# Reading the interface between a minibinder and an Acinetobacter porin

The binder covered a largely hydrophobic stretch of β-strands, along with neighboring loops, on a porin domain-containing protein from Acinetobacter. It was a helical minibinder of 69 residues.

Target sequence: MKYLGSSFILFSFMGLATQQALAADDWLSANAFTVTGNVTMATDYRFRGLSQTSNDPSVQGGLTLAHKSGFYVNLWASNVNLLPGNSIEADYYLGYQWKIDAKSTLDFQYINVNYPGVVKDYHPAFHEFGVIYSRNSTFKEGDNWTLSGYYSPEFAMKSGDEMYLNAAFSYPIYKTINLIGSVGYTKLDSVTKFQQAYGYGNTDHYMDYKVGLKTNIKGLDTELSWIDTDVKHGPKTTDGTVYFSIGKSF

Starting binder: MDEARRRQLDDPFGFIRIMDEVLEDVDPDDDPLDVIIRVAEEVAARAKNGPTINPLIDVLKAEAAELRA

Modelled complex:
Amino acid sequence: MKYLGSSFILFSFMGLATQQALAADDWLSANAFTVTGNVTMATDYRFRGLSQTSNDPSVQGGLTLAHKSGFYVNLWASNVNLLPGNSIEADYYLGYQWKIDAKSTLDFQYINVNYPGVVKDYHPAFHEFGVIYSRNSTFKEGDNWTLSGYYSPEFAMKSGDEMYLNAAFSYPIYKTINLIGSVGYTKLDSVTKFQQAYGYGNTDHYMDYKVGLKTNIKGLDTELSWIDTDVKHGPKTTDGTVYFSIGKSF
Amino acid sequence: MDEARRRQLDDPFGFIRIMDEVLEDVDPDDDPLDVIIRVAEEVAARAKNGPTINPLIDVLKAEAAELRA
Repeated sequence: MKYLGSSFILFSFMGLATQQALAADDWLSANAFTVTGNVTMATDYRFRGLSQTSNDPSVQGGLTLAHKSGFYVNLWASNVNLLPGNSIEADYYLGYQWKIDAKSTLDFQYINVNYPGVVKDYHPAFHEFGVIYSRNSTFKEGDNWTLSGYYSPEFAMKSGDEMYLNAAFSYPIYKTINLIGSVGYTKLDSVTKFQQAYGYGNTDHYMDYKVGLKTNIKGLDTELSWIDTDVKHGPKTTDGTVYFSIGKSF
Repeated sequence: MDEARRRQLDDPFGFIRIMDEVLEDVDPDDDPLDVIIRVAEEVAARAKNGPTINPLIDVLKAEAAELRA
């Protein structure tokens, strides 16, 4: 009974967001803009393999305003459990997407990550510059792979230079179900800087991994994955875990 | 179950094995949502931290039932 009630509450919230997007659509498309969005319930918020919610559930949402030129703005937020005085991460993206051809895209991003309300002793907010190459239907119609790189000149907790590299794929295996996977690599300037950013570790780098299944049916997004890292001597937030999420895109 | 097989239940290779076992039994007529639910239920029963996904499995079942109604 409670789970059924919770389902209805989630759907009502998603339905409201969808209604607002539809109401704006005619004016926006007449001016070469589109609005898209998503709301997701997940068993964990993992950022580059690391739990941002102390291995607890997350509700996440995003909105994108895109122009036909390729420029876009994205807002994204989630609950987090990281630092005193703060319970929310709120991000904005400024980007440009270049469709090189029918199958290939380059996406250039500026990303600003914020933690409202965090106590003065902490400086978790940071920004990054990213480049993402994406290609569709390389080995099979409907597949995708991406290569991406990100750089921060002053990463979280004022930890100096940070670099992130990622490779990911999505491959159709059964009707709307895709097999997904990724590997990521994070590097900071030194062990000291790494410890300044994360509060643990005896290294200046780590790897993150994902493998799973993903499907979208009538705007209902579902993912079931294993997420892991190679962080040594880290807290429970660095441990491998099963991950499950349900979301709605509109 | 030897040490390697215990690790399969608690690591990515164990997760992949569970997926493969369920996917081998899929009929061509099976609904994709039912397939995902079956994989998720097997993961919930056998994998490290698996039971943490049970509440969202129940949500997905309710959503699937509504889509079919």

All structures and effects described here came from computation, and none was measured in an experiment. Each step made one mutation in the binder and was compared with the working design, the best one up to that point.

## Step 1: F15->L

F15, in the binder's second helix, lay against target V211, G212, L224, S225 and W226. Leucine was computed to be unfavorable and was dropped. It still reached V211, S225 and W226 but lost G212 and L224, suggesting that this patch suited a broad, flat ring.

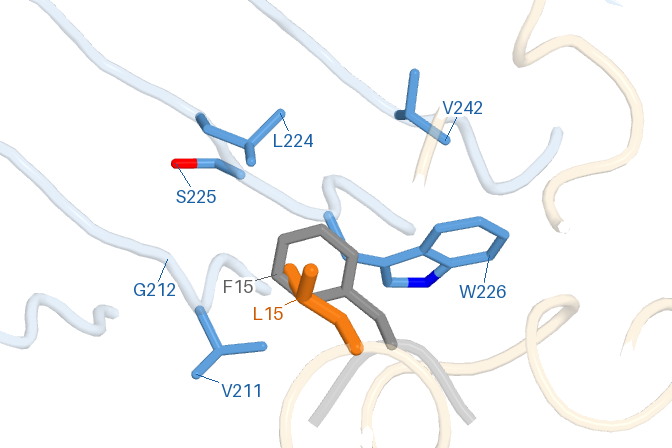
F15->L near target V211, L224 and W226, with the old side chain gray, the new one orange and target residues blue. Here and below, any dashes link polar atoms that lie close in one sampled model; the description keeps to bonds found in a majority of the models.

## Step 2: T52->K

T52, in helix 4, only grazed target T43. The mutation was computed to be favorable and entered the working design. Lysine formed a salt bridge with target D44, hydrogen-bonded to T241 and rested against V242. Its length probably let it reach surface that threonine could not.

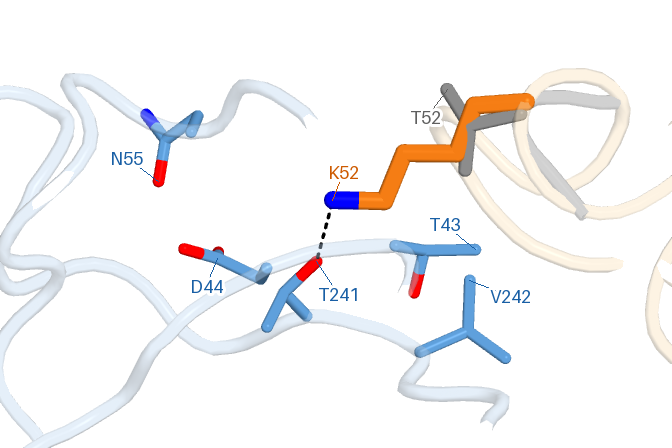
T52->K with target T43, D44, T241 and V242.

## Step 3: I57->V

Also in helix 4, I57 contacted target F244. Valine was computed to be favorable and was carried forward alongside K52. It kept F244, while binder L9, L33 and A47 gained target W226, L220 and V242, respectively. Binder K52 lost V242, and binder L56 lost T43. Removing a methyl group may have let the helices settle differently against the strands.

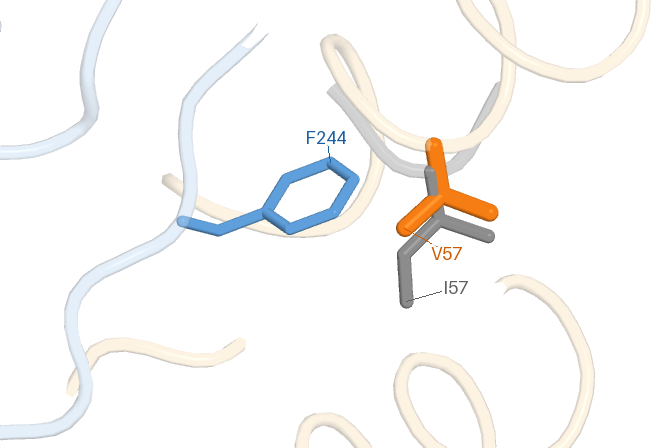
I57->V beside target F244.

## Step 4: E66->R

E66, late in helix 4, had no lasting contact with the target. Reversing its charge was computed to be strongly unfavorable, so glutamate stayed. Arginine found no partner either, yet distant binder K52 lost its links to target N55 and D56, its partners in the working design. The local contacts did not explain the penalty.

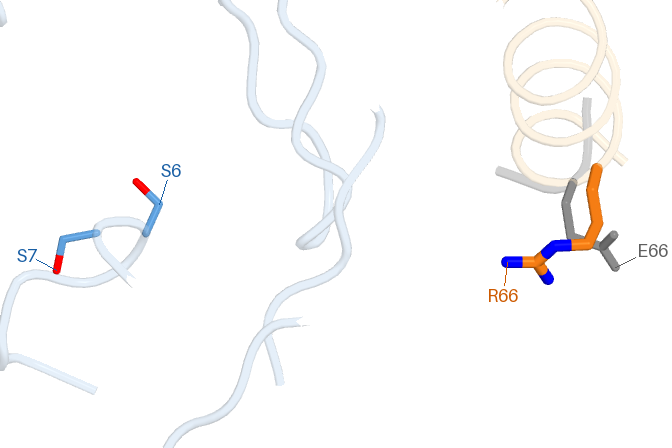
E66->R with target S6 and S7.

## Step 5: F15->Y

Binder F15 spanned the patch from target V211 and G212 to W226. Adding a hydroxyl was computed to be highly unfavorable and was rejected. Tyrosine touched W226 and V242 but left the rest of the patch, perhaps because its polar tip could not be buried there.

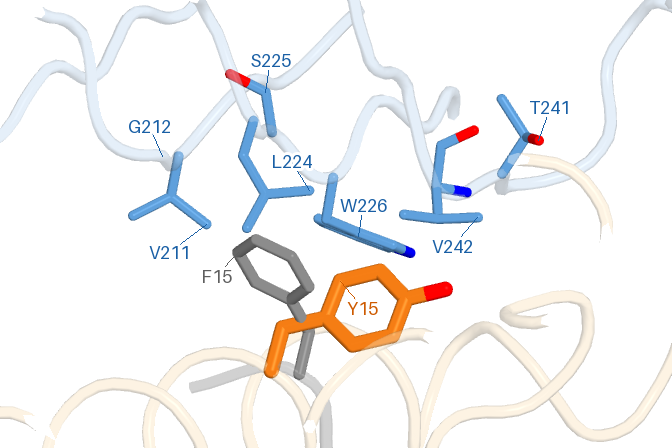
F15->Y among target V211, L224, W226 and V242.

## Step 6: V59->P

V59 leaned on target I246 from within helix 4. Proline, computed to be very unfavorable, was not kept. It made no stable target contact, and binder L33 and A47 lost theirs with L220 and V242. Proline lacks the backbone NH needed in mid-helix and probably distorted this one.

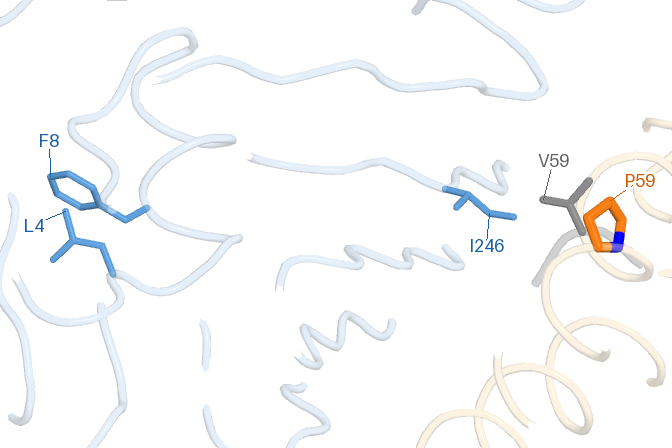
V59->P near target F8 and I246.

## Step 7: I53->Y

I53, in helix 4, sat against target V242 and F244. The mutation was computed to be strongly unfavorable and was discarded. Tyrosine touched T43 and V242 and hydrogen-bonded to the V242 backbone, but lost F244. The new bond apparently could not compensate for a poorer hydrophobic fit.

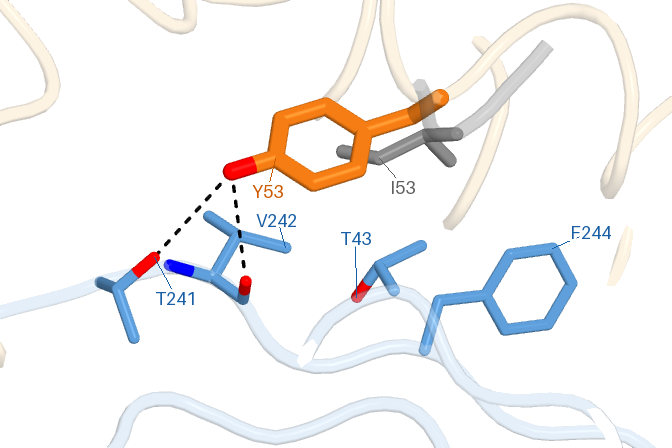
I53->Y with target T43, V242 and F244.

## Step 8: P32->Y

P32, in helix 3, met target K175, I177 and I217. Tyrosine was computed to be highly unfavorable, and proline remained. The same partners were retained, but binder L9, L33 and A40 lost contacts. Extra bulk or the loss of proline's rigidity may have altered how the binder sat.

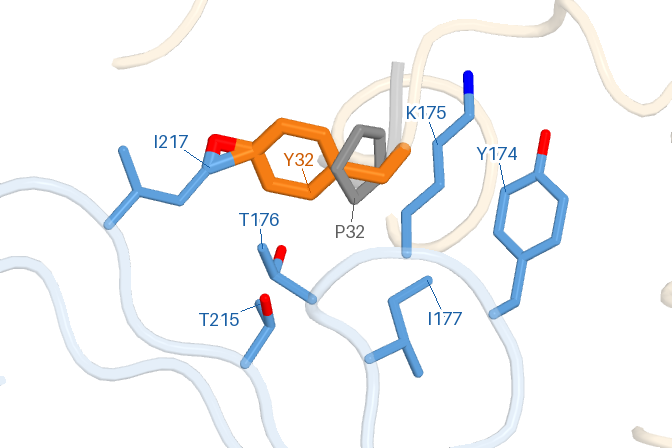
P32->Y beside target K175, I177 and I217.

## Step 9: D30->A

D30, in the loop before helix 3, made backbone hydrogen bonds with target Y174 and K175. Alanine was computed to be about neutral, leaving the working design unchanged. Both bonds survived, as expected for contacts that do not use the binder's side chain.

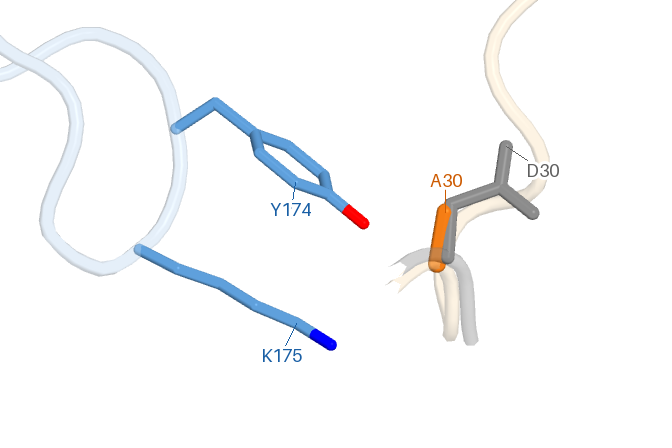
D30->A with target Y174 and K175.

## Step 10: E63->N

In helix 4, E63 touched target L220 and formed a salt bridge with K248. The change was computed to be very unfavorable and was rejected. Asparagine held neither partner, probably because it is both shorter and uncharged. New backbone hydrogen bonds from binder L67 and R68 to target K218 did not offset the loss.

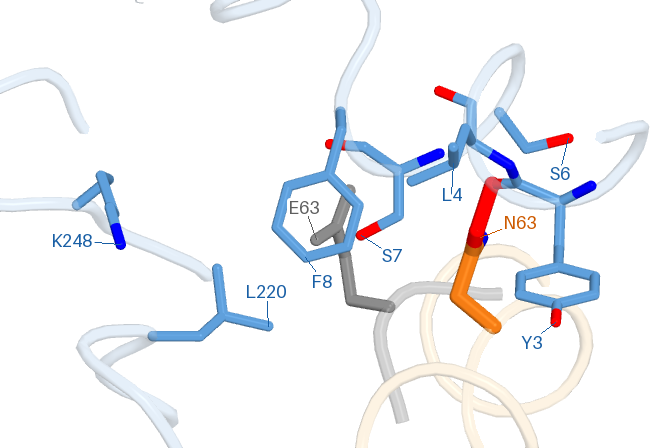
E63->N near target L220 and K248.

## Step 11: N49->M

From the loop before helix 4, N49 hydrogen-bonded to target T241 and the backbone of V242. Methionine was computed to be unfavorable and was dropped. It lay against V242 without either bond, suggesting that the polar amide anchored this loop better than a nonpolar chain.

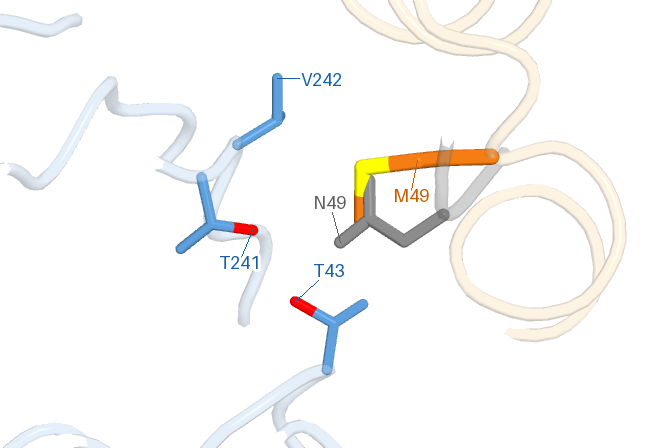
N49->M with target T241 and V242.

## Step 12: F15->R

The ring of binder F15 covered target G212, L224 and their neighbors. Arginine was computed to be strongly unfavorable and was not adopted. It made no persistent contact, the binder moved on the target, and binder L9 and P12 lost W226. A charged group was probably too costly to bury on this hydrophobic patch.

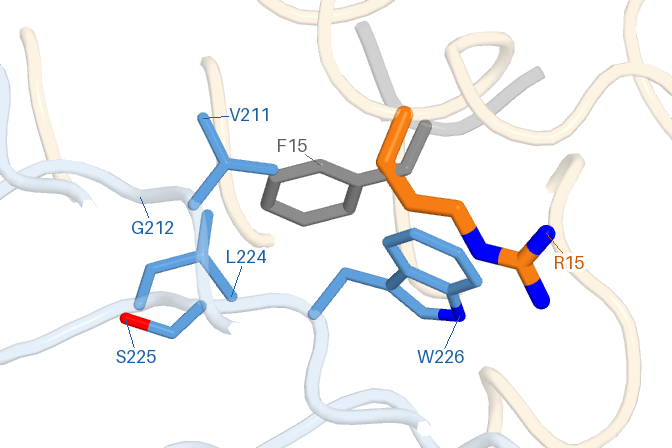
F15->R with target V211, G212, L224 and W226.

## Step 13: P32->I

Binder P32 lay early in helix 3, against target K175, I177 and I217. Isoleucine was computed to be highly unfavorable, so it was set aside. Like tyrosine, it kept those partners while contacts elsewhere disappeared, here binder L9 with W226 and binder V35 with Y174. Proline's compact ring and constrained backbone seemed to matter more than hydrophobicity alone.

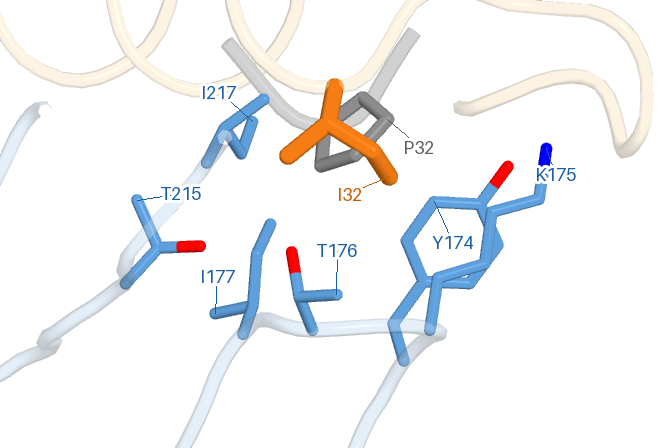
P32->I beside target K175, I177 and I217.

## Step 14: V39->S

V39, in helix 3, contacted target L213 and L224. Serine was computed to be roughly neutral and was not carried forward. It only brushed those leucines, but binder M19, L23 and I36 gained target L224, I173 and T222, respectively, which may have compensated.

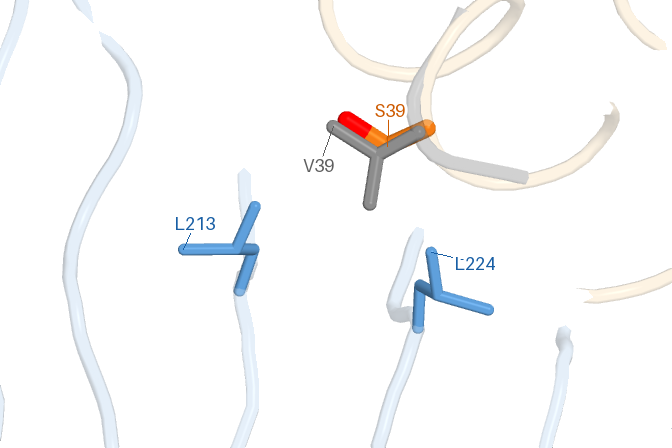
V39->S with target L213 and L224.

## Step 15: V39->A

Alanine was tried next in place of binder V39, against the same target leucines, L213 and L224. The effect was computed to be essentially neutral, and valine stayed. Alanine just grazed L224, and the gains elsewhere matched those with serine. The surrounding residues apparently accommodated a smaller side chain, polar or not.

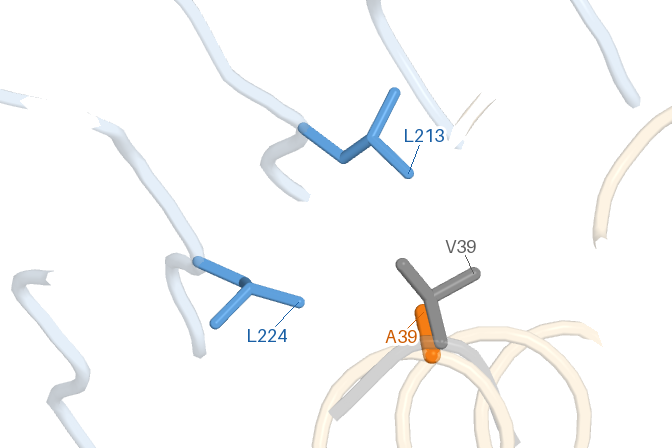
V39->A with target L213 and L224.

## Step 16: A47->L

A47, in the loop after helix 3, touched target V242. Leucine was computed to be unfavorable and was discarded. It reached W226 instead, while binder L9 lost W226 and binder N49 lost its bond to T241. The larger side chain may have crowded its neighbors.

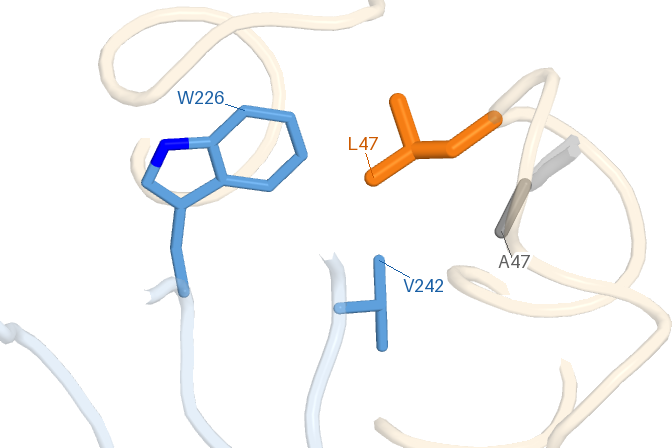
A47->L with target W226 and V242.

## Step 17: D58->E

D58, in helix 4, had no consistent partner on the target. Glutamate was computed to be about neutral, so aspartate remained. The longer side chain also stayed out of the interface and kept the same charge, which probably explained the indifference.

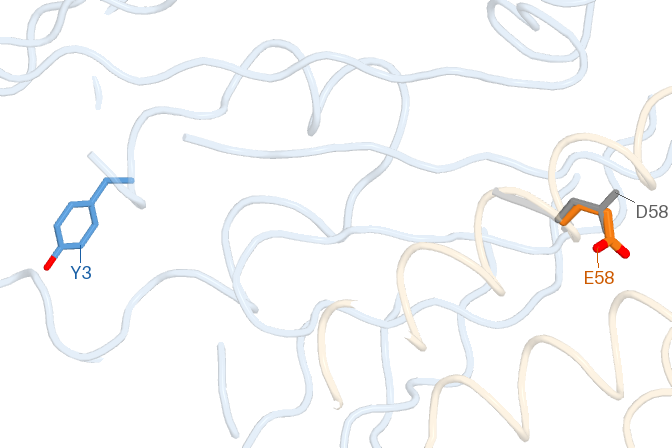
D58->E with target Y3.

## Step 18: K52->L

In the working design, binder K52 hydrogen-bonded to the backbone of target N55 and formed a salt bridge with target D56. Leucine was computed to be roughly neutral, and lysine was retained. It traded the polar links for contact with target T43 and P57, suggesting that reaching the target mattered more here than carrying a charge.

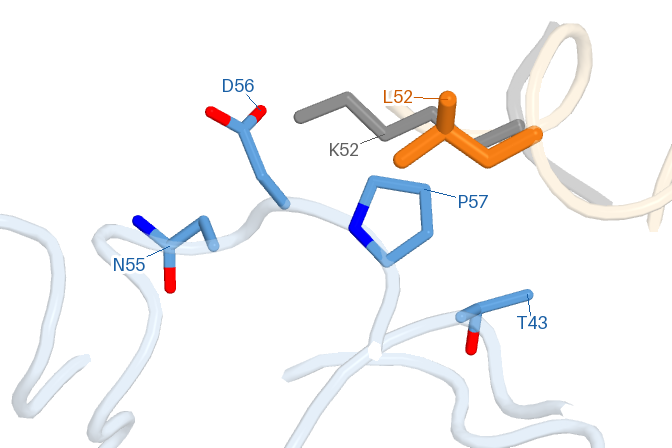
K52->L with target T43, N55, D56 and P57.

## What the target asked of a binder

The best design combined T52->K + I57->V. It was computed to be far more favorable than the start, and its interface was predicted with confidence.

Final binder: MDEARRRQLDDPFGFIRIMDEVLEDVDPDDDPLDVIIRVAEEVAARAKNGPKINPLVDVLKAEAAELRA

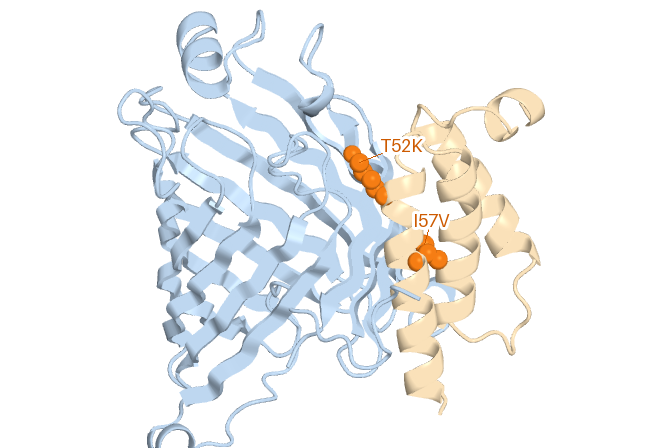
The final complex, with the target pale blue, the binder pale orange and side chains that differ from the start as orange spheres.

The predictions favored close hydrophobic packing across the strands. Binder position 15 called for phenylalanine over target V211, G212, L224 and W226. Isoleucine suited binder position 53 against target V242 and F244, the smaller valine suited 57 against F244, and valine at 59 covered I246. Compact residues were preferred at binder positions 32 (proline) and 47 (alanine).

Around this core, the predictions favored binder N49 for hydrogen bonds to target T241 and V242, and binder E63 for the salt bridge to target K248. Binder position 52 did best with a side chain that reached the target, whether lysine or leucine. Positions 30, 39 and 58 tolerated the substitutions tried.

The changes predicted to be worth avoiding in the binder were a smaller, polar or charged replacement for F15, added bulk at 32, 47 or 53, proline within helix 4, loss of the polar anchors at 49 and 63, and arginine at 66.